# A Nanobody Against a Methanoculleus UPF0033 Protein

An isoleucine on a helix of the target offers a hydrophobic side chain to the binder, with an arginine farther along the helix and a strand nearby. The target is a UPF0033 domain-containing protein from Methanoculleus, possibly one domain of it, and the binder is a 123-residue nanobody. All structures and changes in binding described here are computational predictions, unconfirmed by experiment.

Target sequence: MYADLTADCIGACEAPMLIVKEMFGRLKKGQVLQVETDKPGVVQDVTSWAESQGFSIEEQLKNAGVTTLYIRKTAEWSEEQEKTVQTAEQRR

Starting nanobody: QVQLVESGGGLVQAGGSLRLSCAASGAIDSLYTMTWFRQAPGKEREFVAAVDLEYGILTYLPSVKGRFTISRDNAKNTVYLQMSSLKPEDTAVYYCGGARIRIALRPEEVDYWGQGTQVTVSS

Co-folded model of the target and the binder:
Amino acid sequence: MYADLTADCIGACEAPMLIVKEMFGRLKKGQVLQVETDKPGVVQDVTSWAESQGFSIEEQLKNAGVTTLYIRKTAEWSEEQEKTVQTAEQRR
Amino acid sequence: QVQLVESGGGLVQAGGSLRLSCAASGAIDSLYTMTWFRQAPGKEREFVAAVDLEYGILTYLPSVKGRFTISRDNAKNTVYLQMSSLKPEDTAVYYCGGARIRIALRPEEVDYWGQGTQVTVSS
């Protein structure tokens, strides 16, 4: 499936949710984020959060211990605006 | 304040591999992310890959995912782009970037640039 952005949290990746949320803030409504991870906790965190925002899990594939999620930004949301402000305030 | 120096570019046959390096020096503690962009003749500079320096999350241009791998060596403050299964359409000048923002997907979001290294893929 086509994706507009990708995030890879395989191996030595930690605590991806801040980055995943920020990536959704960069997407336009209707665009797709691909998330790949070998961590079941990340799959659960990402899918639970996406569902709480009303985003659509378009595909979930598992191959050789890696789960690939395709998540469509189906709604505008206050976290997108919040992430934009947080990103601007976190410039070093 | 941050200097970035790319190396490893060259001429390679289609299907071949190259490994690009980007050595960072100076005020590197100010960076959230290191990135690779590329620019083909007549085209705009395009995001290729990035690594978040705190959490290790990797981001890729979808068309290169599975063929290119970004990695880093913290001891040397160096980021690599391993390119495999190269295609003629990968021909471009590859630029290393450093950003003081966590997600830098557009050129204007990058704070520091290297001078670029040419990659040419012949058929």

Numbering runs sequentially along each chain, not by an antibody scheme. Each round makes substitutions in the nanobody and is compared with the best design so far.

## The helix face

Round 1. What happens with Ile103→Thr and Leu105→Ile, both in CDR3?

Prediction: The pair is computed to be strongly unfavorable. Ile103 originally rests against target Glu22 and Arg26, and Leu105 against target Leu5. The variant has no reliable modelled pose, so neither its contacts nor each substitution's share of the loss can be judged.

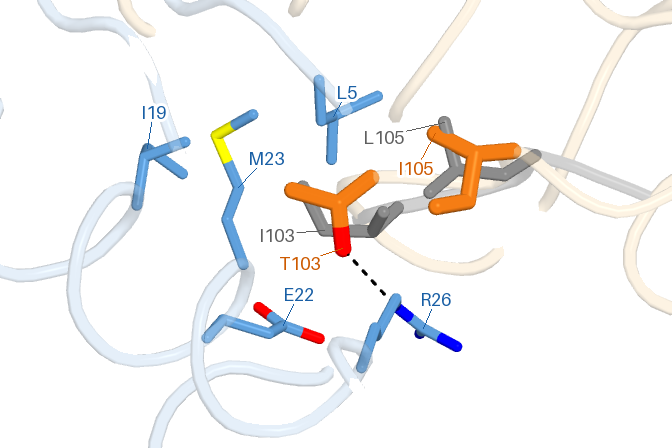
Ile103→Thr and Leu105→Ile near target Leu5, Glu22 and Arg26, with old side chains gray, new ones orange and target residues blue. Only one of the repeated predictions is pictured each time, with dashes for its possible hydrogen bonds; the discussion ignores those that don't recur across predictions.

Round 2. How does Ile103→Val fare?

Prediction: It is predicted to boost binding and is carried forward. Valine keeps the packing against target Glu22 and Arg26 and the backbone hydrogen bond to Arg26, and adds contact with target Met23. A shorter, still nonpolar branch may sit more snugly against the helix.

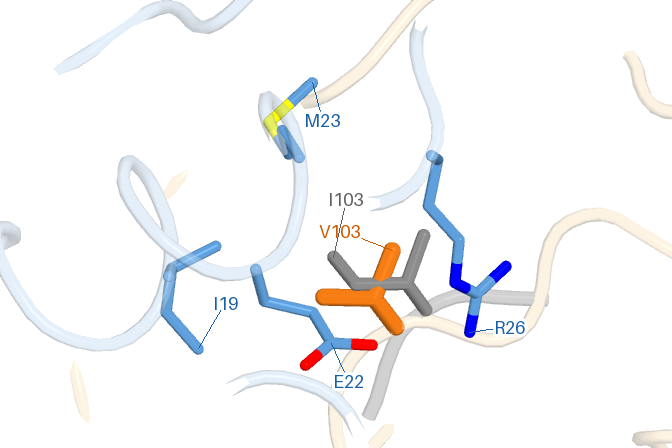
Ile103→Val with target Ile19, Glu22, Met23 and Arg26.

Round 3. What follows from Asp52→Asn in CDR2?

Prediction: The substitution is computed to be favorable and joins Val103 in the best design so far. Both side chains touch target Ile19, though binder Leu58 stops packing against target Asp8. Asparagine has nearly aspartate's shape without the charge, which probably suits a hydrophobic neighbor better.

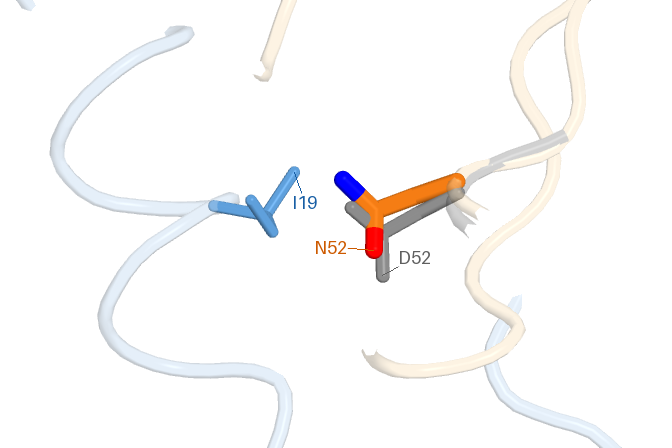
Asp52→Asn beside target Ile19.

## The surface around target Ile19

Round 4. What do Ile57→Phe in CDR2 and Glu109→Tyr in CDR3 do together?

Prediction: They are predicted to diminish binding sharply. Ile57 lies against target Ala7 and Ile19, while Glu109 forms a salt bridge with target Arg26. No dependable pose emerges for the variant. Added bulk and lost charge pairing are both plausible causes.

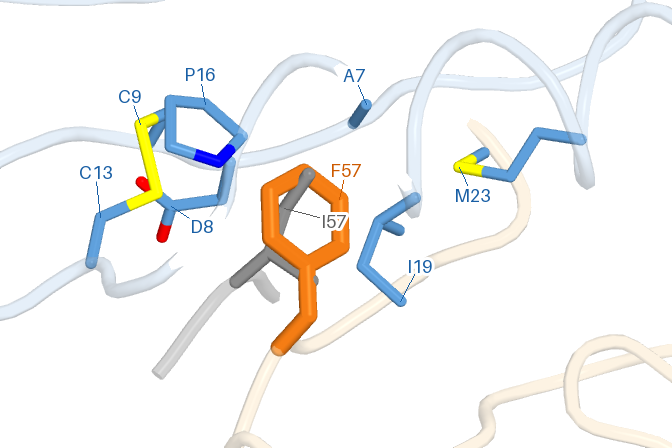
Ile57→Phe among target Ala7, Cys13, Pro16 and Ile19.

Round 5. What is the effect of Thr59→Ser in CDR2?

Prediction: This is computed to be unfavorable. Serine still touches target Met23, and binder Leu58 regains contact with target Asp8, so the contacts offer no clear explanation. Threonine's extra methyl group may fill the space beside the methionine better.

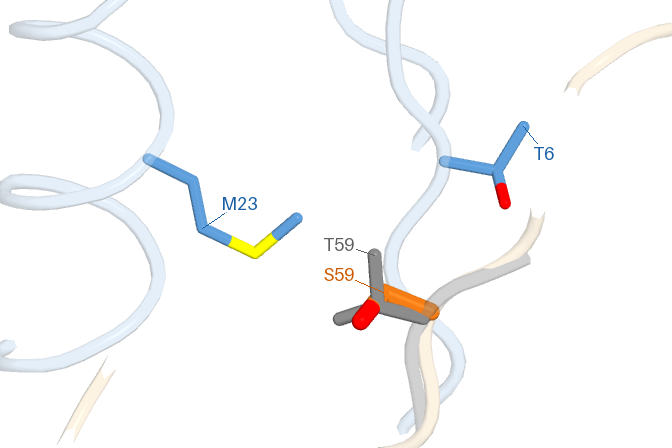
Thr59→Ser near target Thr6 and Met23.

Round 6. How does Arg102→Glu in CDR3 affect the complex?

Prediction: The charge reversal is predicted to diminish binding. Arginine lies across target Leu18 and Ile19, whereas glutamate reaches only Ile19. Binder Asp29 and Tyr32 also release target Arg92, despite some gains along the strand. Arginine's long hydrocarbon stem probably makes a better cover for this nonpolar patch.

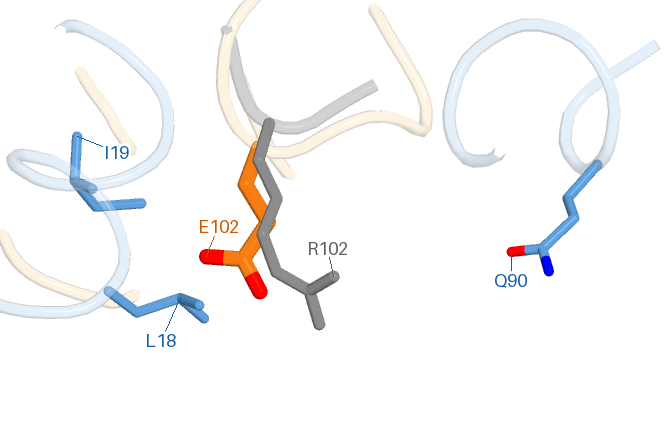
Arg102→Glu with target Leu18, Ile19 and Gln90.

Round 7. What does Ile57→Phe do by itself?

Prediction: It is computed to be strongly unfavorable. The ring keeps isoleucine's contacts with target Ala7 and Ile19 and extends to Cys9, Cys13, Pro16 and Val20. Meanwhile, binder Asp29 and Arg100 lose hydrogen bonds to target Arg92. Touching more residues need not mean fitting better, and the ring may be too bulky here. This substitution could suffice to explain round 4, leaving the effect of Tyr109 unknown.

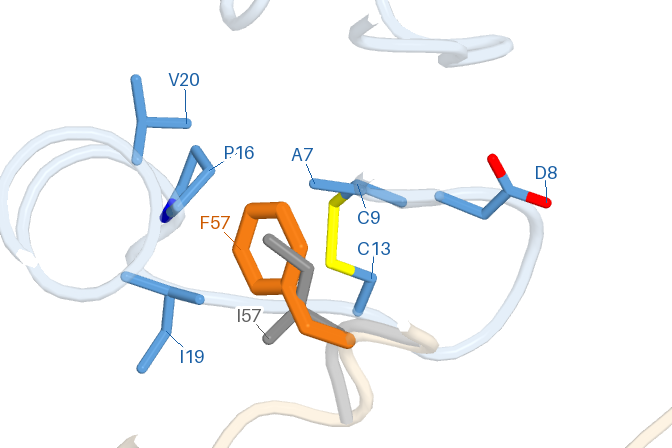
Ile57→Phe with target Ala7, Cys9, Cys13, Pro16, Ile19 and Val20.

Round 8. What comes of Asn52→Thr in CDR2 with Leu105→Met in CDR3?

Prediction: A large drop in binding is predicted. Threonine stays against target Ile19, as asparagine does. Methionine retains leucine's contact with target Leu5 but not with Arg26, and binder Ile57 leaves target Ala7. Looser packing may contribute, but neither substitution can be singled out.

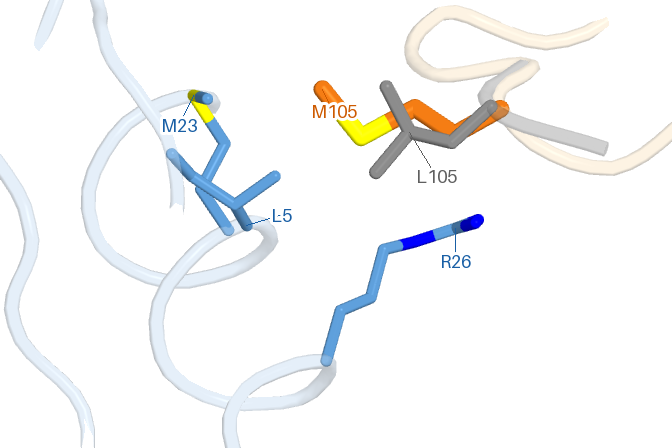
Leu105→Met near target Leu5, Met23 and Arg26.

Round 9. How does Val103→Phe compare?

Prediction: Phenylalanine is computed to be unfavorable. Like valine, it touches target Glu22, Met23 and Arg26 and keeps the backbone hydrogen bond, but binder Lys65 loses a salt bridge to target Asp8. Since valine also outperforms isoleucine, this spot seems to prefer a compact side chain.

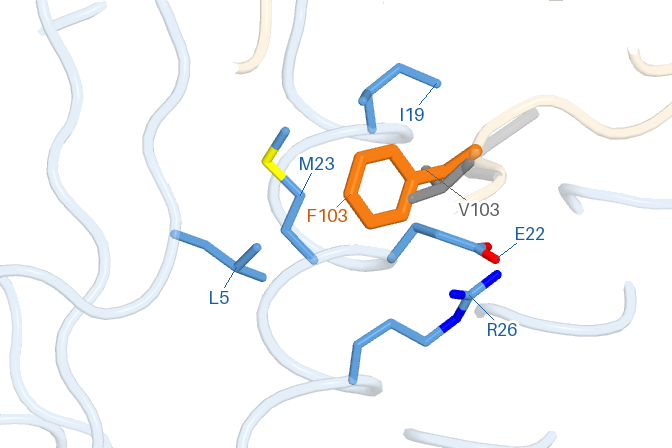
Val103→Phe against target Glu22, Met23 and Arg26.

Round 10. What about Tyr55→Phe in CDR2 with Arg100→Asn in CDR3?

Prediction: Together they are predicted to diminish binding. Phenylalanine preserves tyrosine's backbone hydrogen bond with target Glu14 and its packing on Leu18 and Ile19. Asparagine makes no lasting contact, where arginine bonds backbone to backbone with target Arg92, and binder Asp29 and Tyr32 lose Arg92 too. The contacts point toward position 100, but the pairing leaves this uncertain.

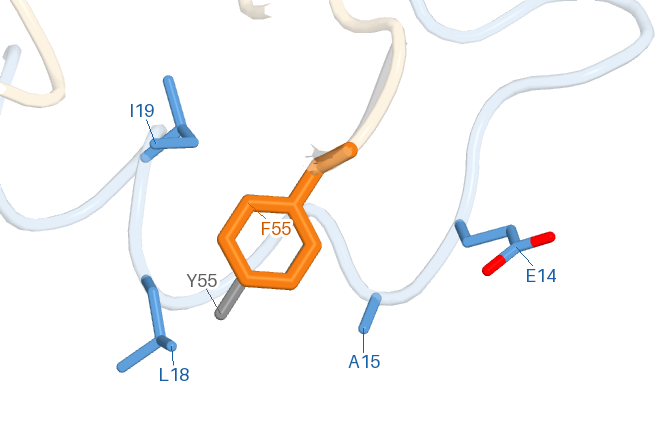
Tyr55→Phe with target Glu14, Ala15, Leu18 and Ile19.

## The strand edge and adjoining helix

Round 11. What does Leu58→Met in CDR2 change?

Prediction: It is computed to be roughly neutral and is not kept. The backbone hydrogen bond with target Asp8 persists and methionine adds packing there, while binder Val103 loses target Met23. Position 58 seems to work mainly through its backbone, which both residues supply.

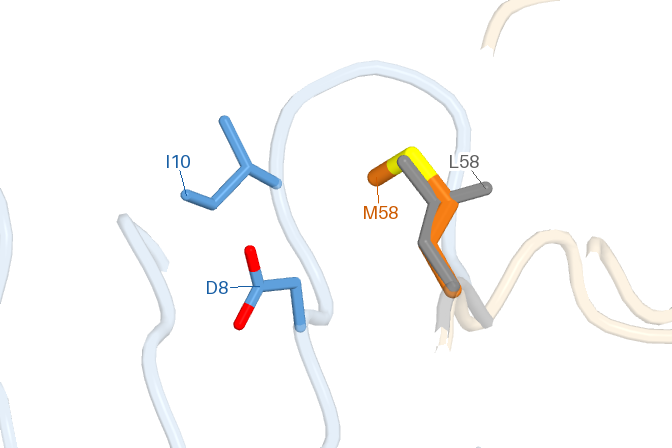
Leu58→Met near target Asp8 and Ile10.

Round 12. How do Ser30→Tyr in CDR1 and Leu58→His in CDR2 fare?

Prediction: The combination is computed to be unfavorable. Tyrosine, like serine, only grazes target Arg92, and histidine keeps the backbone bond with target Asp8. These unchanged contacts do not explain the decline or show which substitution causes it.

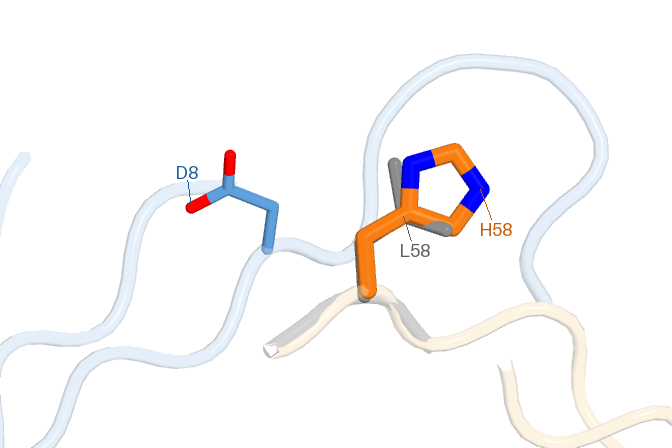
Leu58→His beside target Asp8.

Round 13. What is the result of Leu105→Arg in CDR3?

Prediction: Arginine is predicted to diminish binding greatly. Leucine nestles against target Leu5 and Arg26, and the variant cannot be placed with confidence. A positive charge would plausibly be unwelcome between a hydrophobic residue and another arginine.

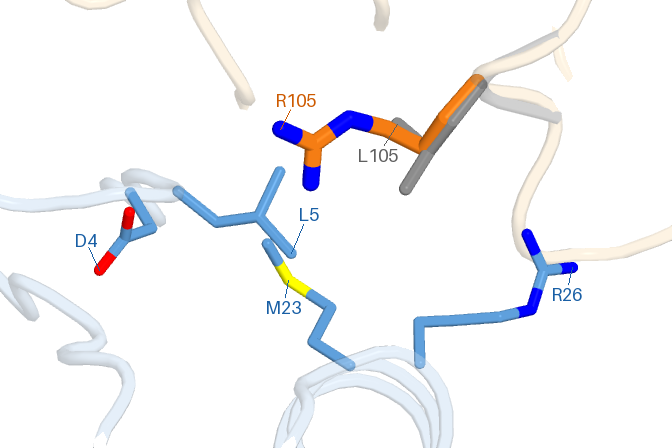
Leu105→Arg, overlaid on the earlier design's pose, with target Asp4, Leu5, Met23 and Arg26.

Round 14. What happens with Asn52→Arg in CDR2?

Prediction: It is computed to be highly unfavorable. Asparagine packs against target Ile19, but arginine only brushes Ile19 and Met23, and the nanobody shifts position. Binder Thr59 gains a hydrogen bond to target Thr6, while binder Asp29 and Tyr32 lose target Arg92. A long, charged side chain probably fits poorly on this nonpolar surface.

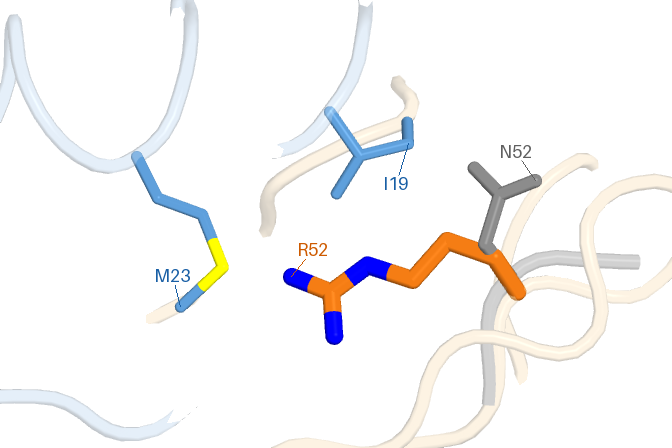
Asn52→Arg near target Ile19 and Met23.

## The target's tail and the CDR2 contacts

Round 15. What follows from Asp29→Ser and Tyr32→Lys in CDR1?

Prediction: The pair is predicted to diminish binding. Both original residues hydrogen-bond to target Arg92, with tyrosine also packing against it, and neither replacement holds a stable contact. Binder Arg100 loses its bond to Arg92, and binder Asp111 its salt bridge to target Arg91. Making CDR1 more positive may repel this arginine-bearing tail, though the two effects cannot be separated.

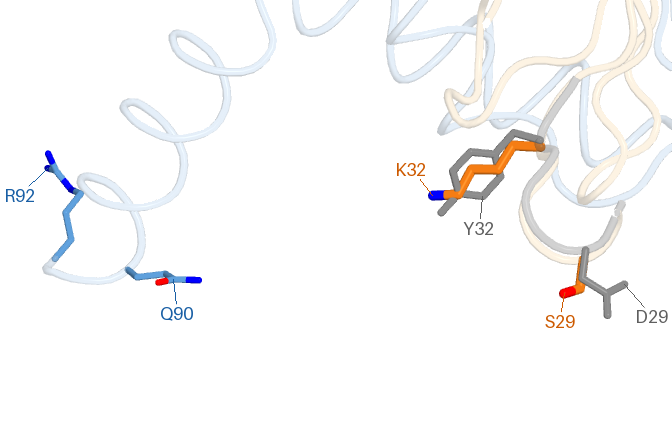
Asp29→Ser and Tyr32→Lys near target Gln90 and Arg92.

Round 16. How does Thr59→Ala in CDR2 perform?

Prediction: Alanine is computed to be unfavorable. It still touches target Met23, but contacts elsewhere rearrange. Among the changes, binder Ile57 gains target Cys9, binder Lys65 loses target Gln34, and binder Arg102 loses target Leu18. Together with serine in round 5, this suggests that threonine's full, branched shape matters.

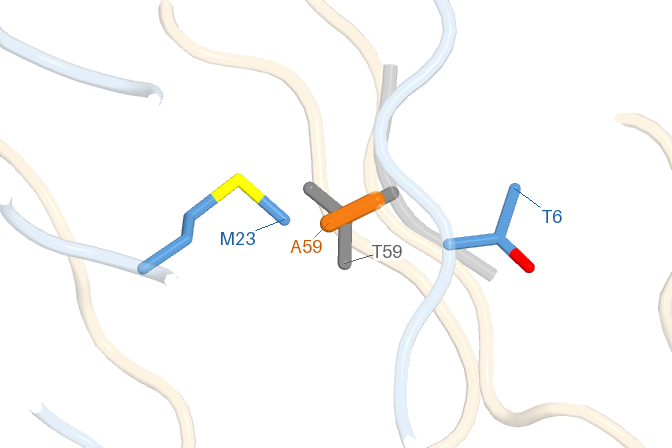
Thr59→Ala near target Thr6 and Met23.

Round 17. What does Tyr32→Trp in CDR1 do?

Prediction: Predicted binding is essentially unchanged, and tyrosine stays. Tryptophan keeps the packing against target Arg92 but lacks tyrosine's hydrogen bond to it. An aromatic face against the arginine may be enough here.

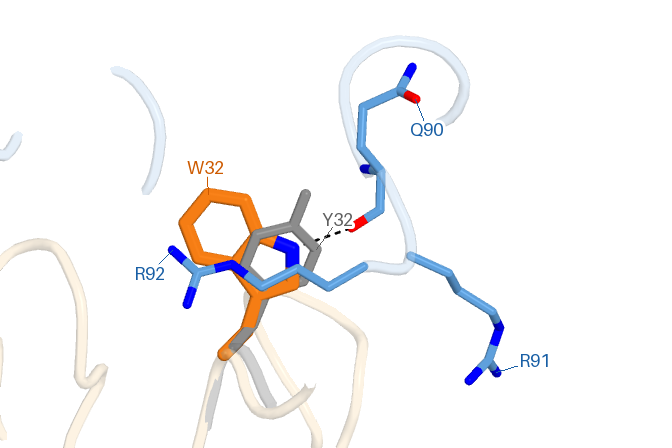
Tyr32→Trp with target Gln90, Arg91 and Arg92.

Round 18. What is the effect of Ile57→Val with Leu58→Lys in CDR2?

Prediction: They are predicted to boost binding, and both are carried forward. Valine keeps target Ala7 and Ile19 and adds Cys13 and Pro16. Lysine retains the backbone bond with target Asp8, without a salt bridge to it. Binder Thr59 gains a hydrogen bond to the backbone of target Thr6, although binder Lys65 loses target Asp8 and Gln34, and binder Arg100 its bond to target Arg92. A smaller residue at 57 may let the loop settle closer, but the credit belongs to the pair.

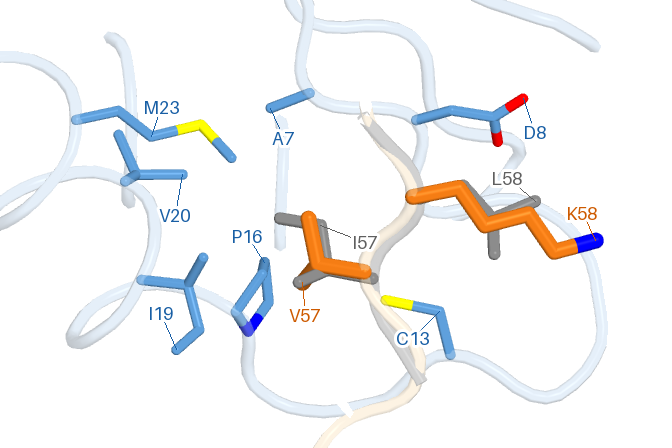
Ile57→Val and Leu58→Lys with target Ala7, Asp8, Cys13, Pro16 and Ile19.

Round 19. What comes of Tyr55→Pro in CDR2 with Ile101→Trp in CDR3?

Prediction: This pair is computed to be strongly unfavorable. Proline touches target Ala15 and Ile19 but loses tyrosine's packing on Leu18 and backbone bond with Glu14. Isoleucine only skims target Arg26, whereas tryptophan lies against target Gln86, Thr87 and Arg91. Binder Val57 also loses target Cys13. Proline's rigid backbone, which has no amide hydrogen, may disturb the loop, though tryptophan could contribute too.

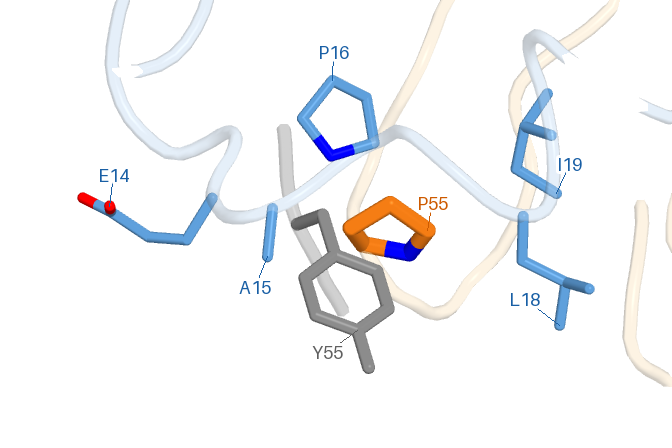
Tyr55→Pro with target Glu14, Ala15, Leu18 and Ile19.

## What this target wants

The best design overall comes from round 18 and carries Asp52→Asn, Ile57→Val, Leu58→Lys and Ile103→Val. It is predicted to bind far better than the starting nanobody, with a confidently modelled interface.

Final nanobody: QVQLVESGGGLVQAGGSLRLSCAASGAIDSLYTMTWFRQAPGKEREFVAAVNLEYGVKTYLPSVKGRFTISRDNAKNTVYLQMSSLKPEDTAVYYCGGARIRVALRPEEVDYWGQGTQVTVSS

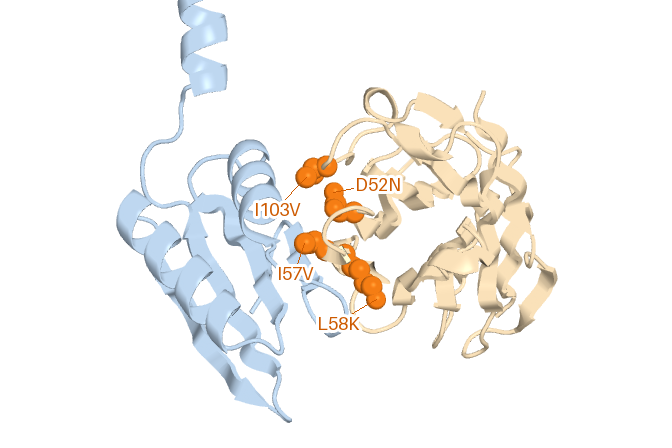
The final complex, with the target pale blue, the binder pale orange and the side chains that differ from the start as orange spheres.

The predictions favor close, mostly nonpolar packing around target Ile19, which binder Asn52, Tyr55, Val57, Arg102 and Val103 all touch. They favor a small neutral amide at 52, compact hydrophobic side chains at 57 and 103, and arginine's long stem over glutamate at 102. Toward target Arg26, the best design retains hydrophobic Leu105 and the salt bridge from Glu109.

Hydrogen bonds hold the other side of the site. Binder Tyr55 and Lys58 pair through their backbones with target Glu14 and Asp8, binder Thr59 and Tyr60 bond to target Thr6, and binder Lys65 adds a salt bridge to target Glu36. Position 58 allows some variety, whereas 59 favors threonine. Contacts with the target's tail are lost in several poorer variants, but they are not part of the final confident interface, so their importance is less certain.

The predictions argue against phenylalanine at 57 or 103, arginine at 52 or 105, glutamate at 102, and smaller side chains at 59. Proline at 55 and a more positive CDR1 also warrant caution, although that evidence comes only from paired substitutions.